A tryptophan set in a β-strand is the landmark of this site on the single-strand DNA-binding protein from Spiroplasma. Other aromatic and aliphatic side chains lie around it, mixed with lysines, an arginine and a glutamate. The binder is a nanobody of 126 residues. Every structure and outcome described here is computed, and none is measured.

Target sequence: MNNVTIIGQIEGAPQLIYSSKDGNKKLYKFVLRVPRWSKAKENTVVNDYINVKIWNSVLGDEDDYFDQAYIAIEGRLVSFGITDSQNYGNELVANKIMQLN

Starting nanobody: QVQLVESGGGPVEAGGSLRLSCAASGRGLENYDLAWFRQAPGKEREFLSVLNYEGDLLSIADSVKGRFTMSRDPAKITVYLQMNGLKPEDTAVYYCAAIHKDLRPFIDRPELYEDWGQGTQVTVSS

A model of the two together, with the target as the first chain:
């Protein structure tokens, strides 16, 4: 099983990174900012910045998802790139997205 | 934008070896990962292996792991597929393909590869 549920704020706006020849399939990327709960109580806020990729079929109307919007994502971690042969990068590919406010 | 030309296919006996080449050229080649796919008669294209521009292995299919090795020449213009222990079920047209590095989560999806070579036939006799 590969399933991730995460809540945070969009940092920036979704960026179009791929469009199929007929324009029907579009892939967007954005960054999700997620504050670390325990670090917030120590007078210093530390955030995680999670790279997200999302198809237009999941995103829907991209105008609903803007800078600092609060969102929930359900998705999966997908590996990419090998650095130093011992390390793999991971990206979150969204399966569902919901605006929370 | 990337041009790809495969070569090195042909007939080979079961248990034998063959080395395929893919010459790559075009603008922005450093932003693309290069992959090998194959397509047996009556089947869909099957992902085999993919390297980044630097020659690092990003993924290899379990079906060929241990038998096939992908590599890239120092000049970054040719990738190779060394195929050992060939079996009749390896008979297929082998394709080289290019995908933009931003699409790495989806390297197994042939429809996202917009630059393909012409293919080279590999036929493994029993």
């Amino acid at each position: 099983m590969n399933n991730v549920t995460i809540i945070g704020q969009i940092e920036g706006a979704p960026q179009l990174i791929y469009s199929s020849k007929d324009g029907n399939k579009k892939l967007y990327k954005f960054v999700l900012r997620v504050p670390r709960w325990s670090k917030a109580k120590e007078n210093t806020v530390v955030n995680d910045y999670i790279n997200v990729k999302i198809w237009n079929s999941v995103l829907g109307d991209e105008d609903d998802y803007f800078d600092q919007a609060y969102i929930a994502i359900e998705g999966r971690l997908v590996s990419f790139g090998i650095t130093d042969s011992q390390n793999y990068g991971n990206e979150l590919v969204a399966n569902k997205i919901m605006q929370l406010n | 934008q990337v041009q790809l030309v495969e070569s090195g296919g042909g007939p080979v006996e079961a248990g034998g070896s063959l080395r395929l080449s893919c010459a790559a050229s075009g603008r922005g080649l450093e932003n693309y990962d290069l992959a090998w796919f194959r397509q047996a008669p009556g089947k869909e294209r099957e992902f085999l292996s993919v390297l980044n521009y630097e020659g690092d292995l990003l993924s290899i299919a379990d079906s060929v792991k241990g038998r096939f090795t992908m590599s890239r020449d120092p000049a970054k213009i040719t990738v190779y597929l060394q195929m050992n222990g060939l079996k009749p079920e390896d008979t297929a047209v082998y394709y080289c393909a290019a995908i933009h590095k931003d699409l790495r989560p989806f390297i197994d999806r042939p429809e996202l590869y917009e630059d393909w070579g012409q293919g080279t036939q590999v036929t493994v006799s029993s």

Numbering runs sequentially along each chain and follows no antibody scheme. At the start, the nanobody's CDR3 loop makes most of the contacts, including those with the tryptophan, target W55, while CDR2 lies near target G81. Each round mutates the nanobody and compares it with the running best, initially the starting design.

The first round makes F106L, at a CDR3 phenylalanine that rests against target L27, W55 and V93. Predicted binding is reduced, and the variant has no reliable placement on the target. Leucine is hydrophobic too, but probably lacks the size and flat face to cover this patch.

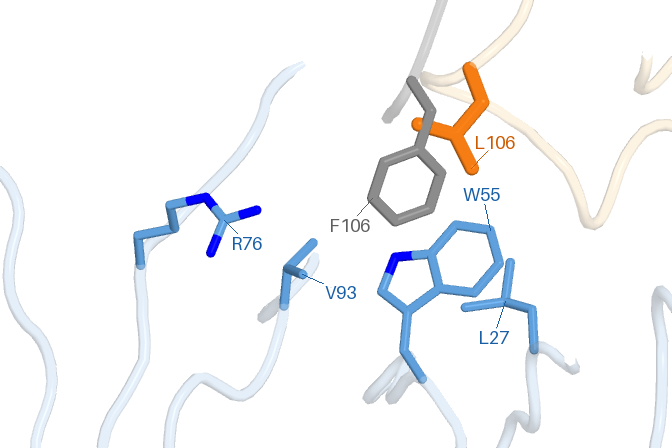
F106L beside target L27, W55, R76 and V93, with the old side chain gray, the new one orange and target residues blue. Dashes in these pictures mark polar contacts in a single prediction; some don't hold up in repeat predictions, and the text doesn't count them.

Round two combines L57S+L58V+P105K+R109I. In CDR2, L57 grazes target I82 and L58 lies on G81; in CDR3, P105 sits against target K53, V78 and E91, and R109 is near the like charge of K25. Computed binding goes down, leaving the pose uncertain. A lysine beside target K53 is a plausible liability, though the four changes cannot be separated.

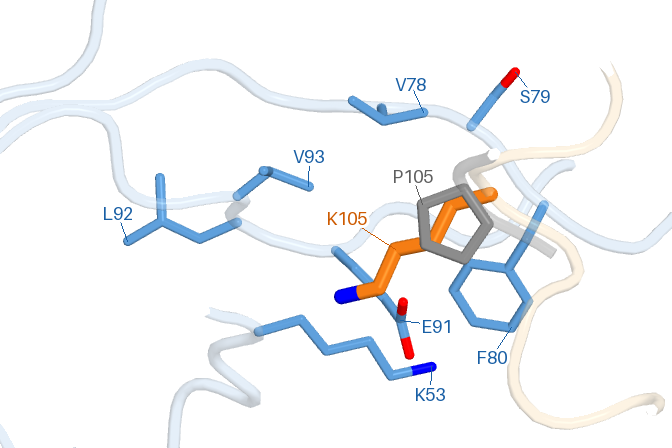
P105K, laid onto the earlier pose, among target K53, V78, F80, E91 and V93.

Next comes L58M+D102L+R104K+F106Y. Besides positions 58 and 106, this alters D102, whose backbone hydrogen-bonds to target K53, and R104, which leans on target F80. Predicted binding is weaker, and no dependable complex emerges. Even conservative swaps change reach and polarity, but none can be blamed individually.

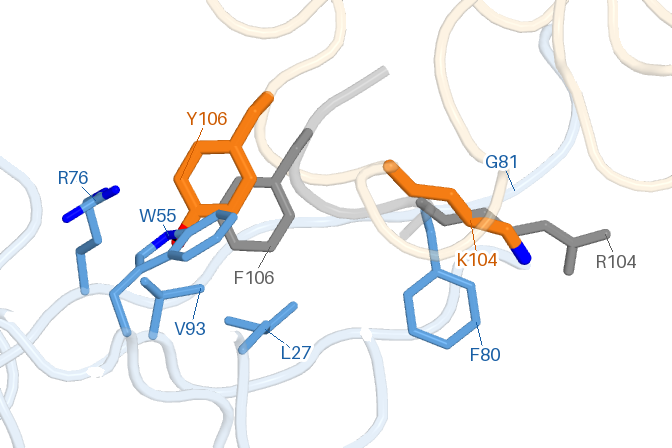
F106Y and R104K with target L27, W55, F80 and V93.

Round four, D102F+F106L+R109S+L112I, revisits three positions and adds L112, which contacts target Y18 and W55. Predicted binding is reduced, again without a trustworthy pose. F106L is harmful alone and may suffice to explain this.

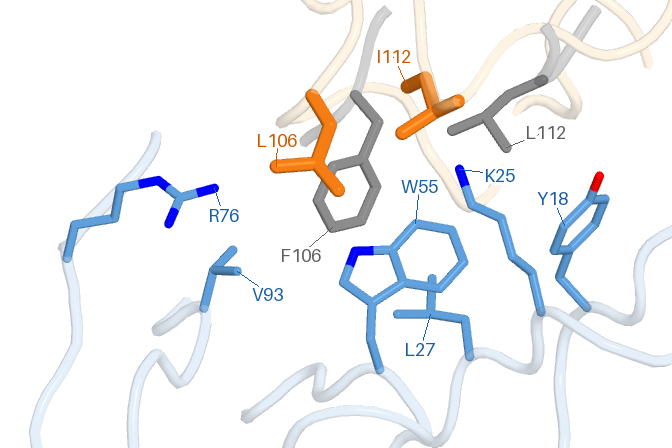
F106L and L112I near target Y18, L27, W55 and V93.

L58V alone shortens the side chain lying on target G81. Predicted binding is essentially unchanged, and the starting design is retained. The valine contacts target F80 instead, apparently trading one small hydrophobic contact for another.

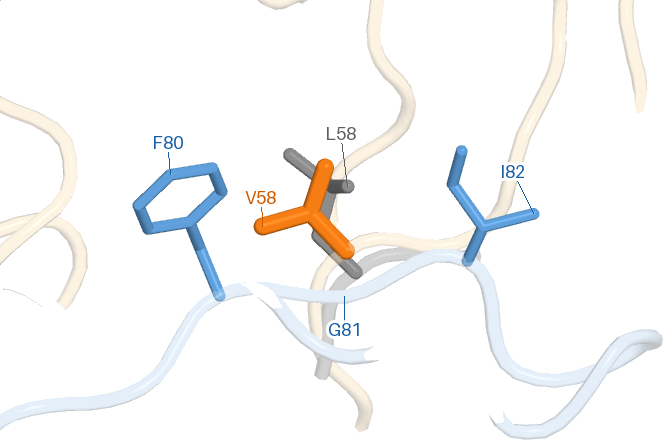
L58V beside target F80, G81 and I82.

L103Y replaces the CDR3 leucine that meets target Y18. Computed binding goes down, and the nanobody finds no well-defined position. The longer, rigid tyrosine may not fit where leucine does.

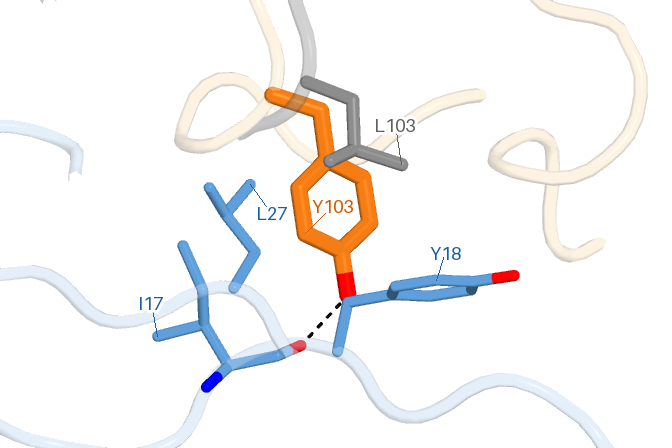
L103Y with target I17, Y18 and L27.

Round seven tries L58W+D102Y+L103D+E111K, altering the residues that meet target G81, K53 and Y18, along with E111, which only brushes Y18. Predicted binding is weaker and the pose unresolved. Putting a charge in place of leucine's hydrophobic contact is one possible cause among several.

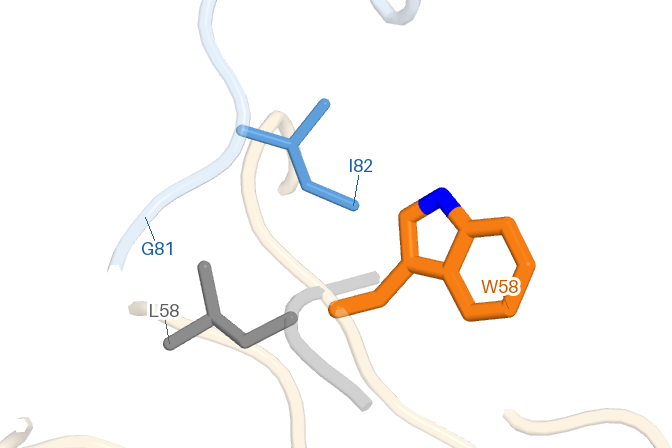
L58W, laid onto the earlier pose, beside target G81 and I82.

H100G removes a CDR3 side chain with no lasting contact to the target. Computed binding stays about level, so the mutation is not kept. Glycine makes no contact either, although nanobody D102 now reaches target I17. The histidine seems to contribute little.

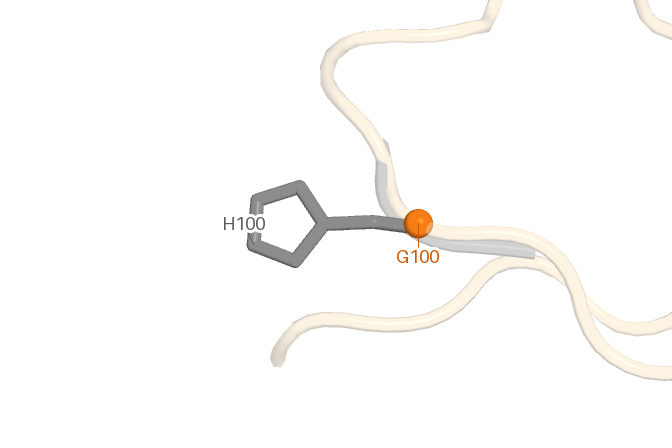
H100G, with no target residue close enough to be drawn.

Round nine makes L57T+L58Q+H100N+D102A, changing the two leucines by target I82 and G81, the histidine, and the aspartate whose backbone binds target K53. Predicted binding is greatly improved, and this variant becomes the running best.

T57 now rests on target F80, and Q58 forms a backbone-to-backbone hydrogen bond with target G81. N100 meets target Y18, while A102 touches target I17 and keeps the bond to K53. Nanobody L103 gains target W55, L112 loses Y18, and R109 is no longer close to K25. The gain may come from CDR2 fitting against the target's strand together with closer CDR3 packing, but the credit belongs to the set.

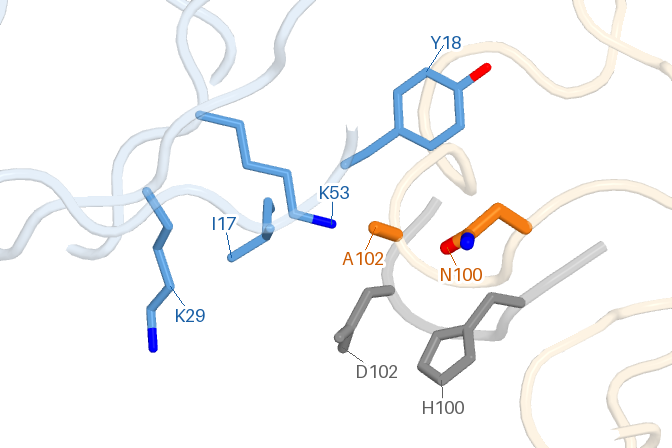
D102A and H100N with target I17, Y18, K29 and K53.

N31D adds a negative charge in CDR1, at a position with no persistent target contact. Computed binding goes up, and the mutation joins the running best. D31 makes no steady contact either, but the backbone of nanobody G55 gains a hydrogen bond to target T83, and R109 returns to the vicinity of target K25. The effect seems indirect, perhaps through loop shape or attraction to a lysine-rich site.

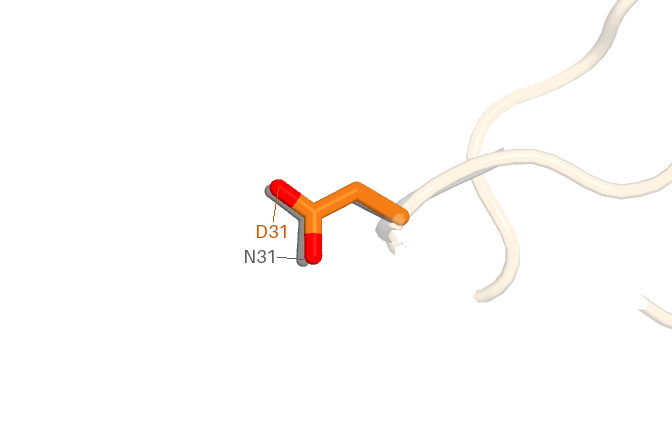
N31D, with no target residue near enough to be drawn.

G55R puts a long side chain on that CDR2 glycine bonded to target T83. Predicted binding is much weaker. The arginine finds no stable partner, nanobody D56 loses its own backbone bonds to T83, and T57 leaves target F80. Glycine may permit a turn that arginine cannot easily adopt.

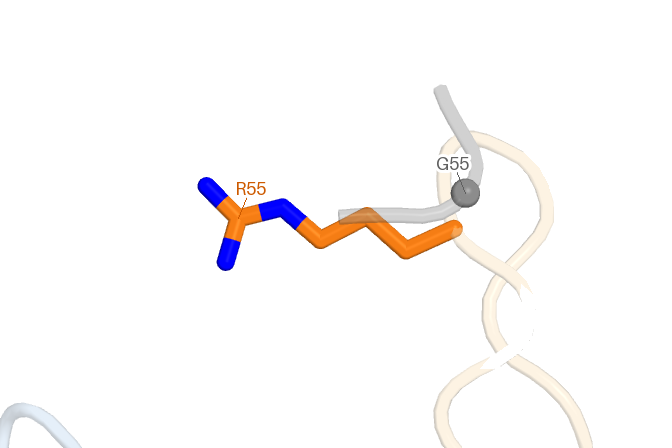
G55R, with no target residue within drawing range.

R104K keeps the charge of an arginine that, in the running best, both lies on target F80 and forms a salt bridge with E91. Computed binding goes down sharply. Lysine still touches F80, but the salt bridge disappears, as do the bonds from nanobody G55 and D56 to target T83. Arginine's longer reach and flat guanidinium group probably let it serve both partners at once.

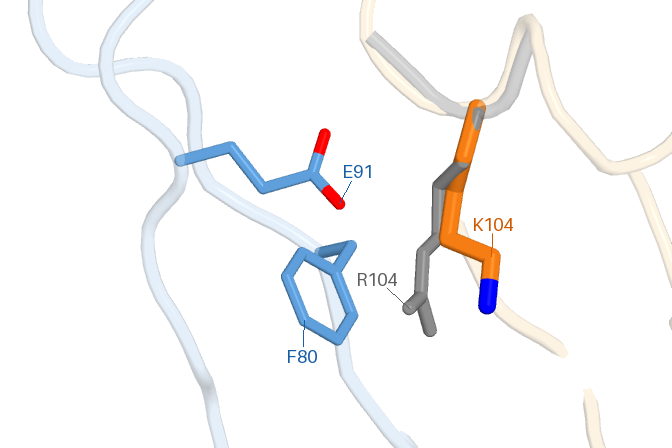
R104K with target F80 and E91.

Round thirteen is N100R+R104P+F106L+L112I, at residues that contact target Y18, F80, E91 and the W55 patch. Predicted binding is greatly reduced, with no credible pose. The loss is consistent with removing R104 and F106, each already sensitive to a single mutation.

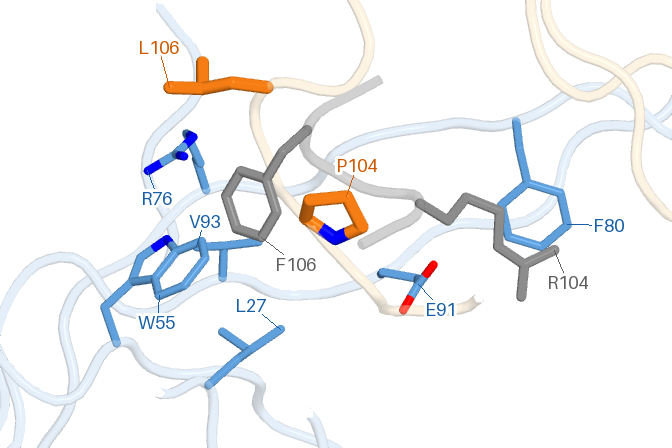
F106L and R104P, laid onto the earlier pose, with target L27, W55, F80, E91 and V93.

E114G deletes a CDR3 glutamate side chain that only skims target Y18 and K21. Predicted binding is far weaker. Glycine remains marginally near K21, and CDR2 gains contacts with target G81 and I82, but the bond from nanobody G55 to T83 and the R104 salt bridge are lost. The glutamate may support the loop or attract nearby lysines; its direct contacts do not explain so large an effect.

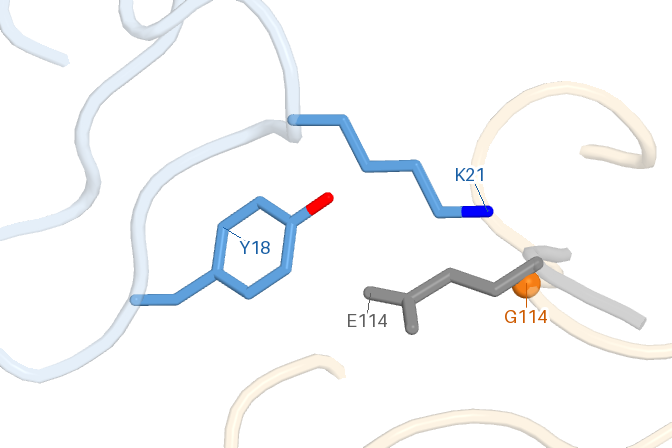
E114G near target Y18 and K21.

P105Y enlarges the proline nestled among target K53, V78, E91 and V93. Computed binding goes down steeply. Tyrosine keeps V78 and E91 but exchanges K53 and V93 for S79 and F80. CDR2 loses backbone bonds to target G81 and T83, and nanobody R109 approaches the like charge of target R76. The bulky ring probably disturbs the seating of both loops.

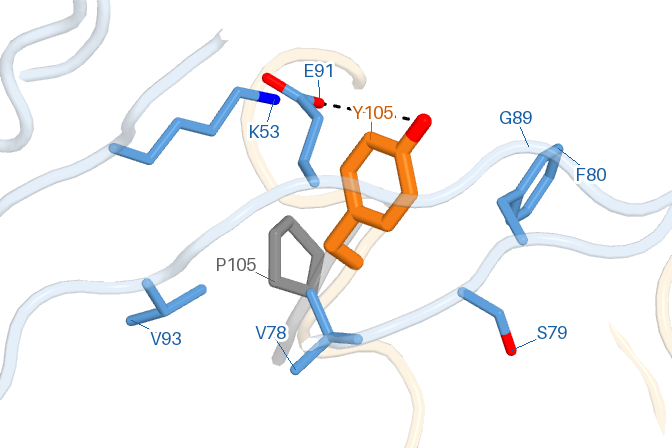
P105Y among target K53, V78, S79, F80, E91 and V93.

T57L+Q58L+N100H+L112D restores three starting residues, at positions contacting target F80, T83, G81 and Y18, and puts a charge on the leucine against target W55. Predicted binding is much reduced, and the pose shifts. H100 still meets Y18, but L57 and D112 lose contact, L58 merely grazes target I82, and nanobody R104 comes near the like charge of K53. Both the CDR2 reversions and the lost hydrophobic contact could contribute.

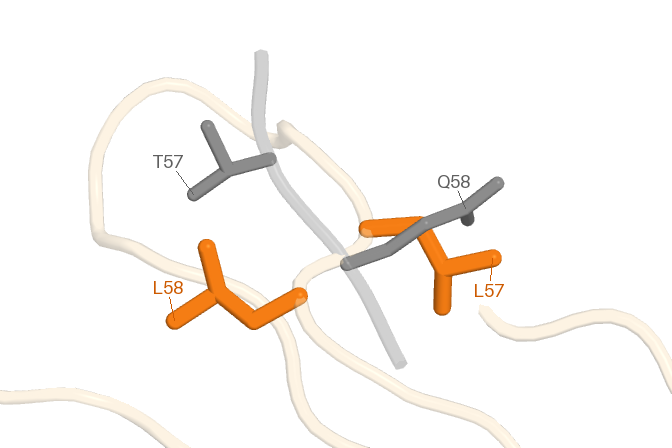
T57L and Q58L, with the old binder laid onto the new pose and no target residue close enough to be drawn.

P105G removes the ring from the proline seated by target V78 and V93. Predicted binding is far weaker. Glycine makes only glancing contact with target V78 and S79, and the CDR2 bonds to T83 rearrange. Since larger and smaller residues both fare poorly, proline probably supplies the fitting volume as well as a rigid backbone.

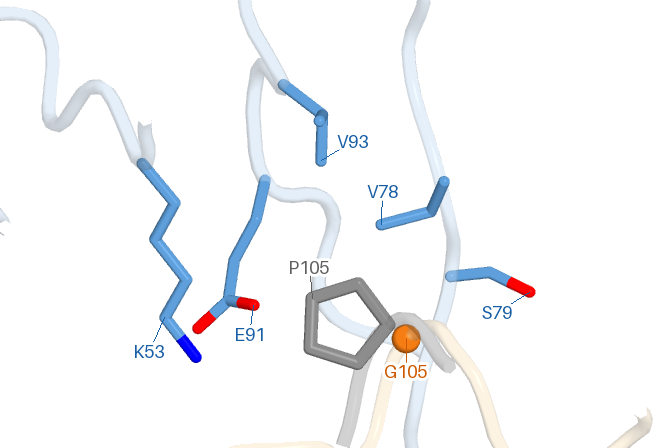
P105G with target K53, V78, S79, E91 and V93.

E114I gives the glutamate near target Y18 and K21 a hydrophobic replacement. Computed binding goes down markedly. Isoleucine holds no contact, nanobody G55 and D56 lose target T83, and R109 nears target R76. Taken with E114G, this suggests that the carboxylate matters more than bulk.

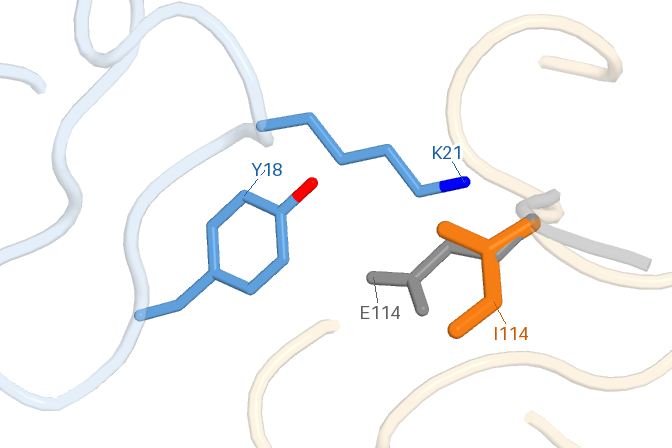
E114I near target Y18 and K21.

Q58L reverts only the glutamine whose backbone pairs with target G81. Predicted binding is greatly reduced. That bond survives, but nanobody G55 and D56 lose target T83, which pairs with the T57 backbone instead. Glutamine may help keep CDR2 in register, though no side-chain contact shows how.

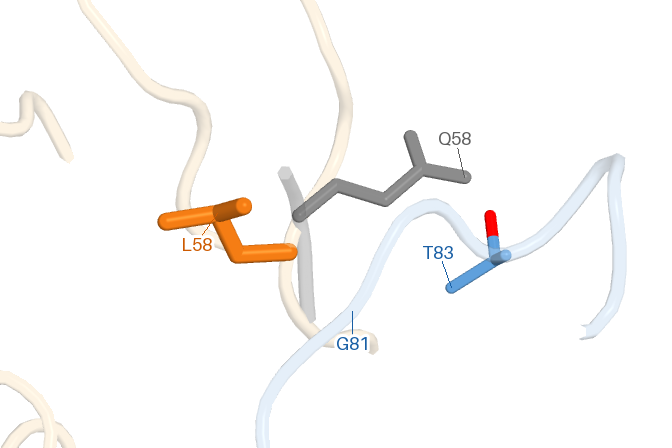
Q58L with target G81 and T83.

The best design overall is that of round ten, N31D+L57T+L58Q+H100N+D102A. Its predicted binding is far stronger than that of the start, and its interface is modelled with confidence.

Final nanobody: QVQLVESGGGPVEAGGSLRLSCAASGRGLEDYDLAWFRQAPGKEREFLSVLNYEGDTQSIADSVKGRFTMSRDPAKITVYLQMNGLKPEDTAVYYCAAINKALRPFIDRPELYEDWGQGTQVTVSS

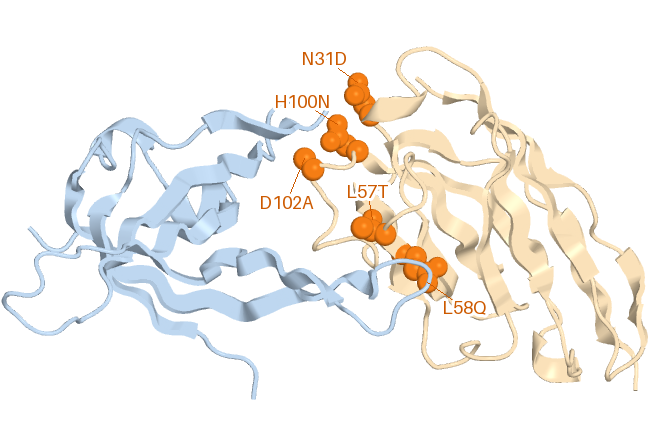
The final complex, with the target pale blue, the nanobody pale orange and side chains that differ from the start as orange spheres.

For this target, the predictions favor a hydrophobic CDR3 core with closely fitted shapes: phenylalanine at 106 against target L27, W55 and V93, leucine at 103 against Y18 and W55, and proline at 105 by V78. They favor arginine at 104, spanning target F80 and E91. N100, A102 and L112 complete the packing on target Y18, I17 and W55, although their individual contributions are not isolated.

In CDR2 they favor glycine at 55 and glutamine at 58, flanking D56 and T57 in a segment that hydrogen-bonds through its backbone to target G81 and T83. Acidic residues at 31 and 114 are also preferred, despite little direct contact. The changes to avoid are resizing the core side chains, substituting lysine for R104, removing the charge at 114, and anything that unsettles the CDR2 bonds to target T83, whose loss accompanies most of the large drops in predicted binding.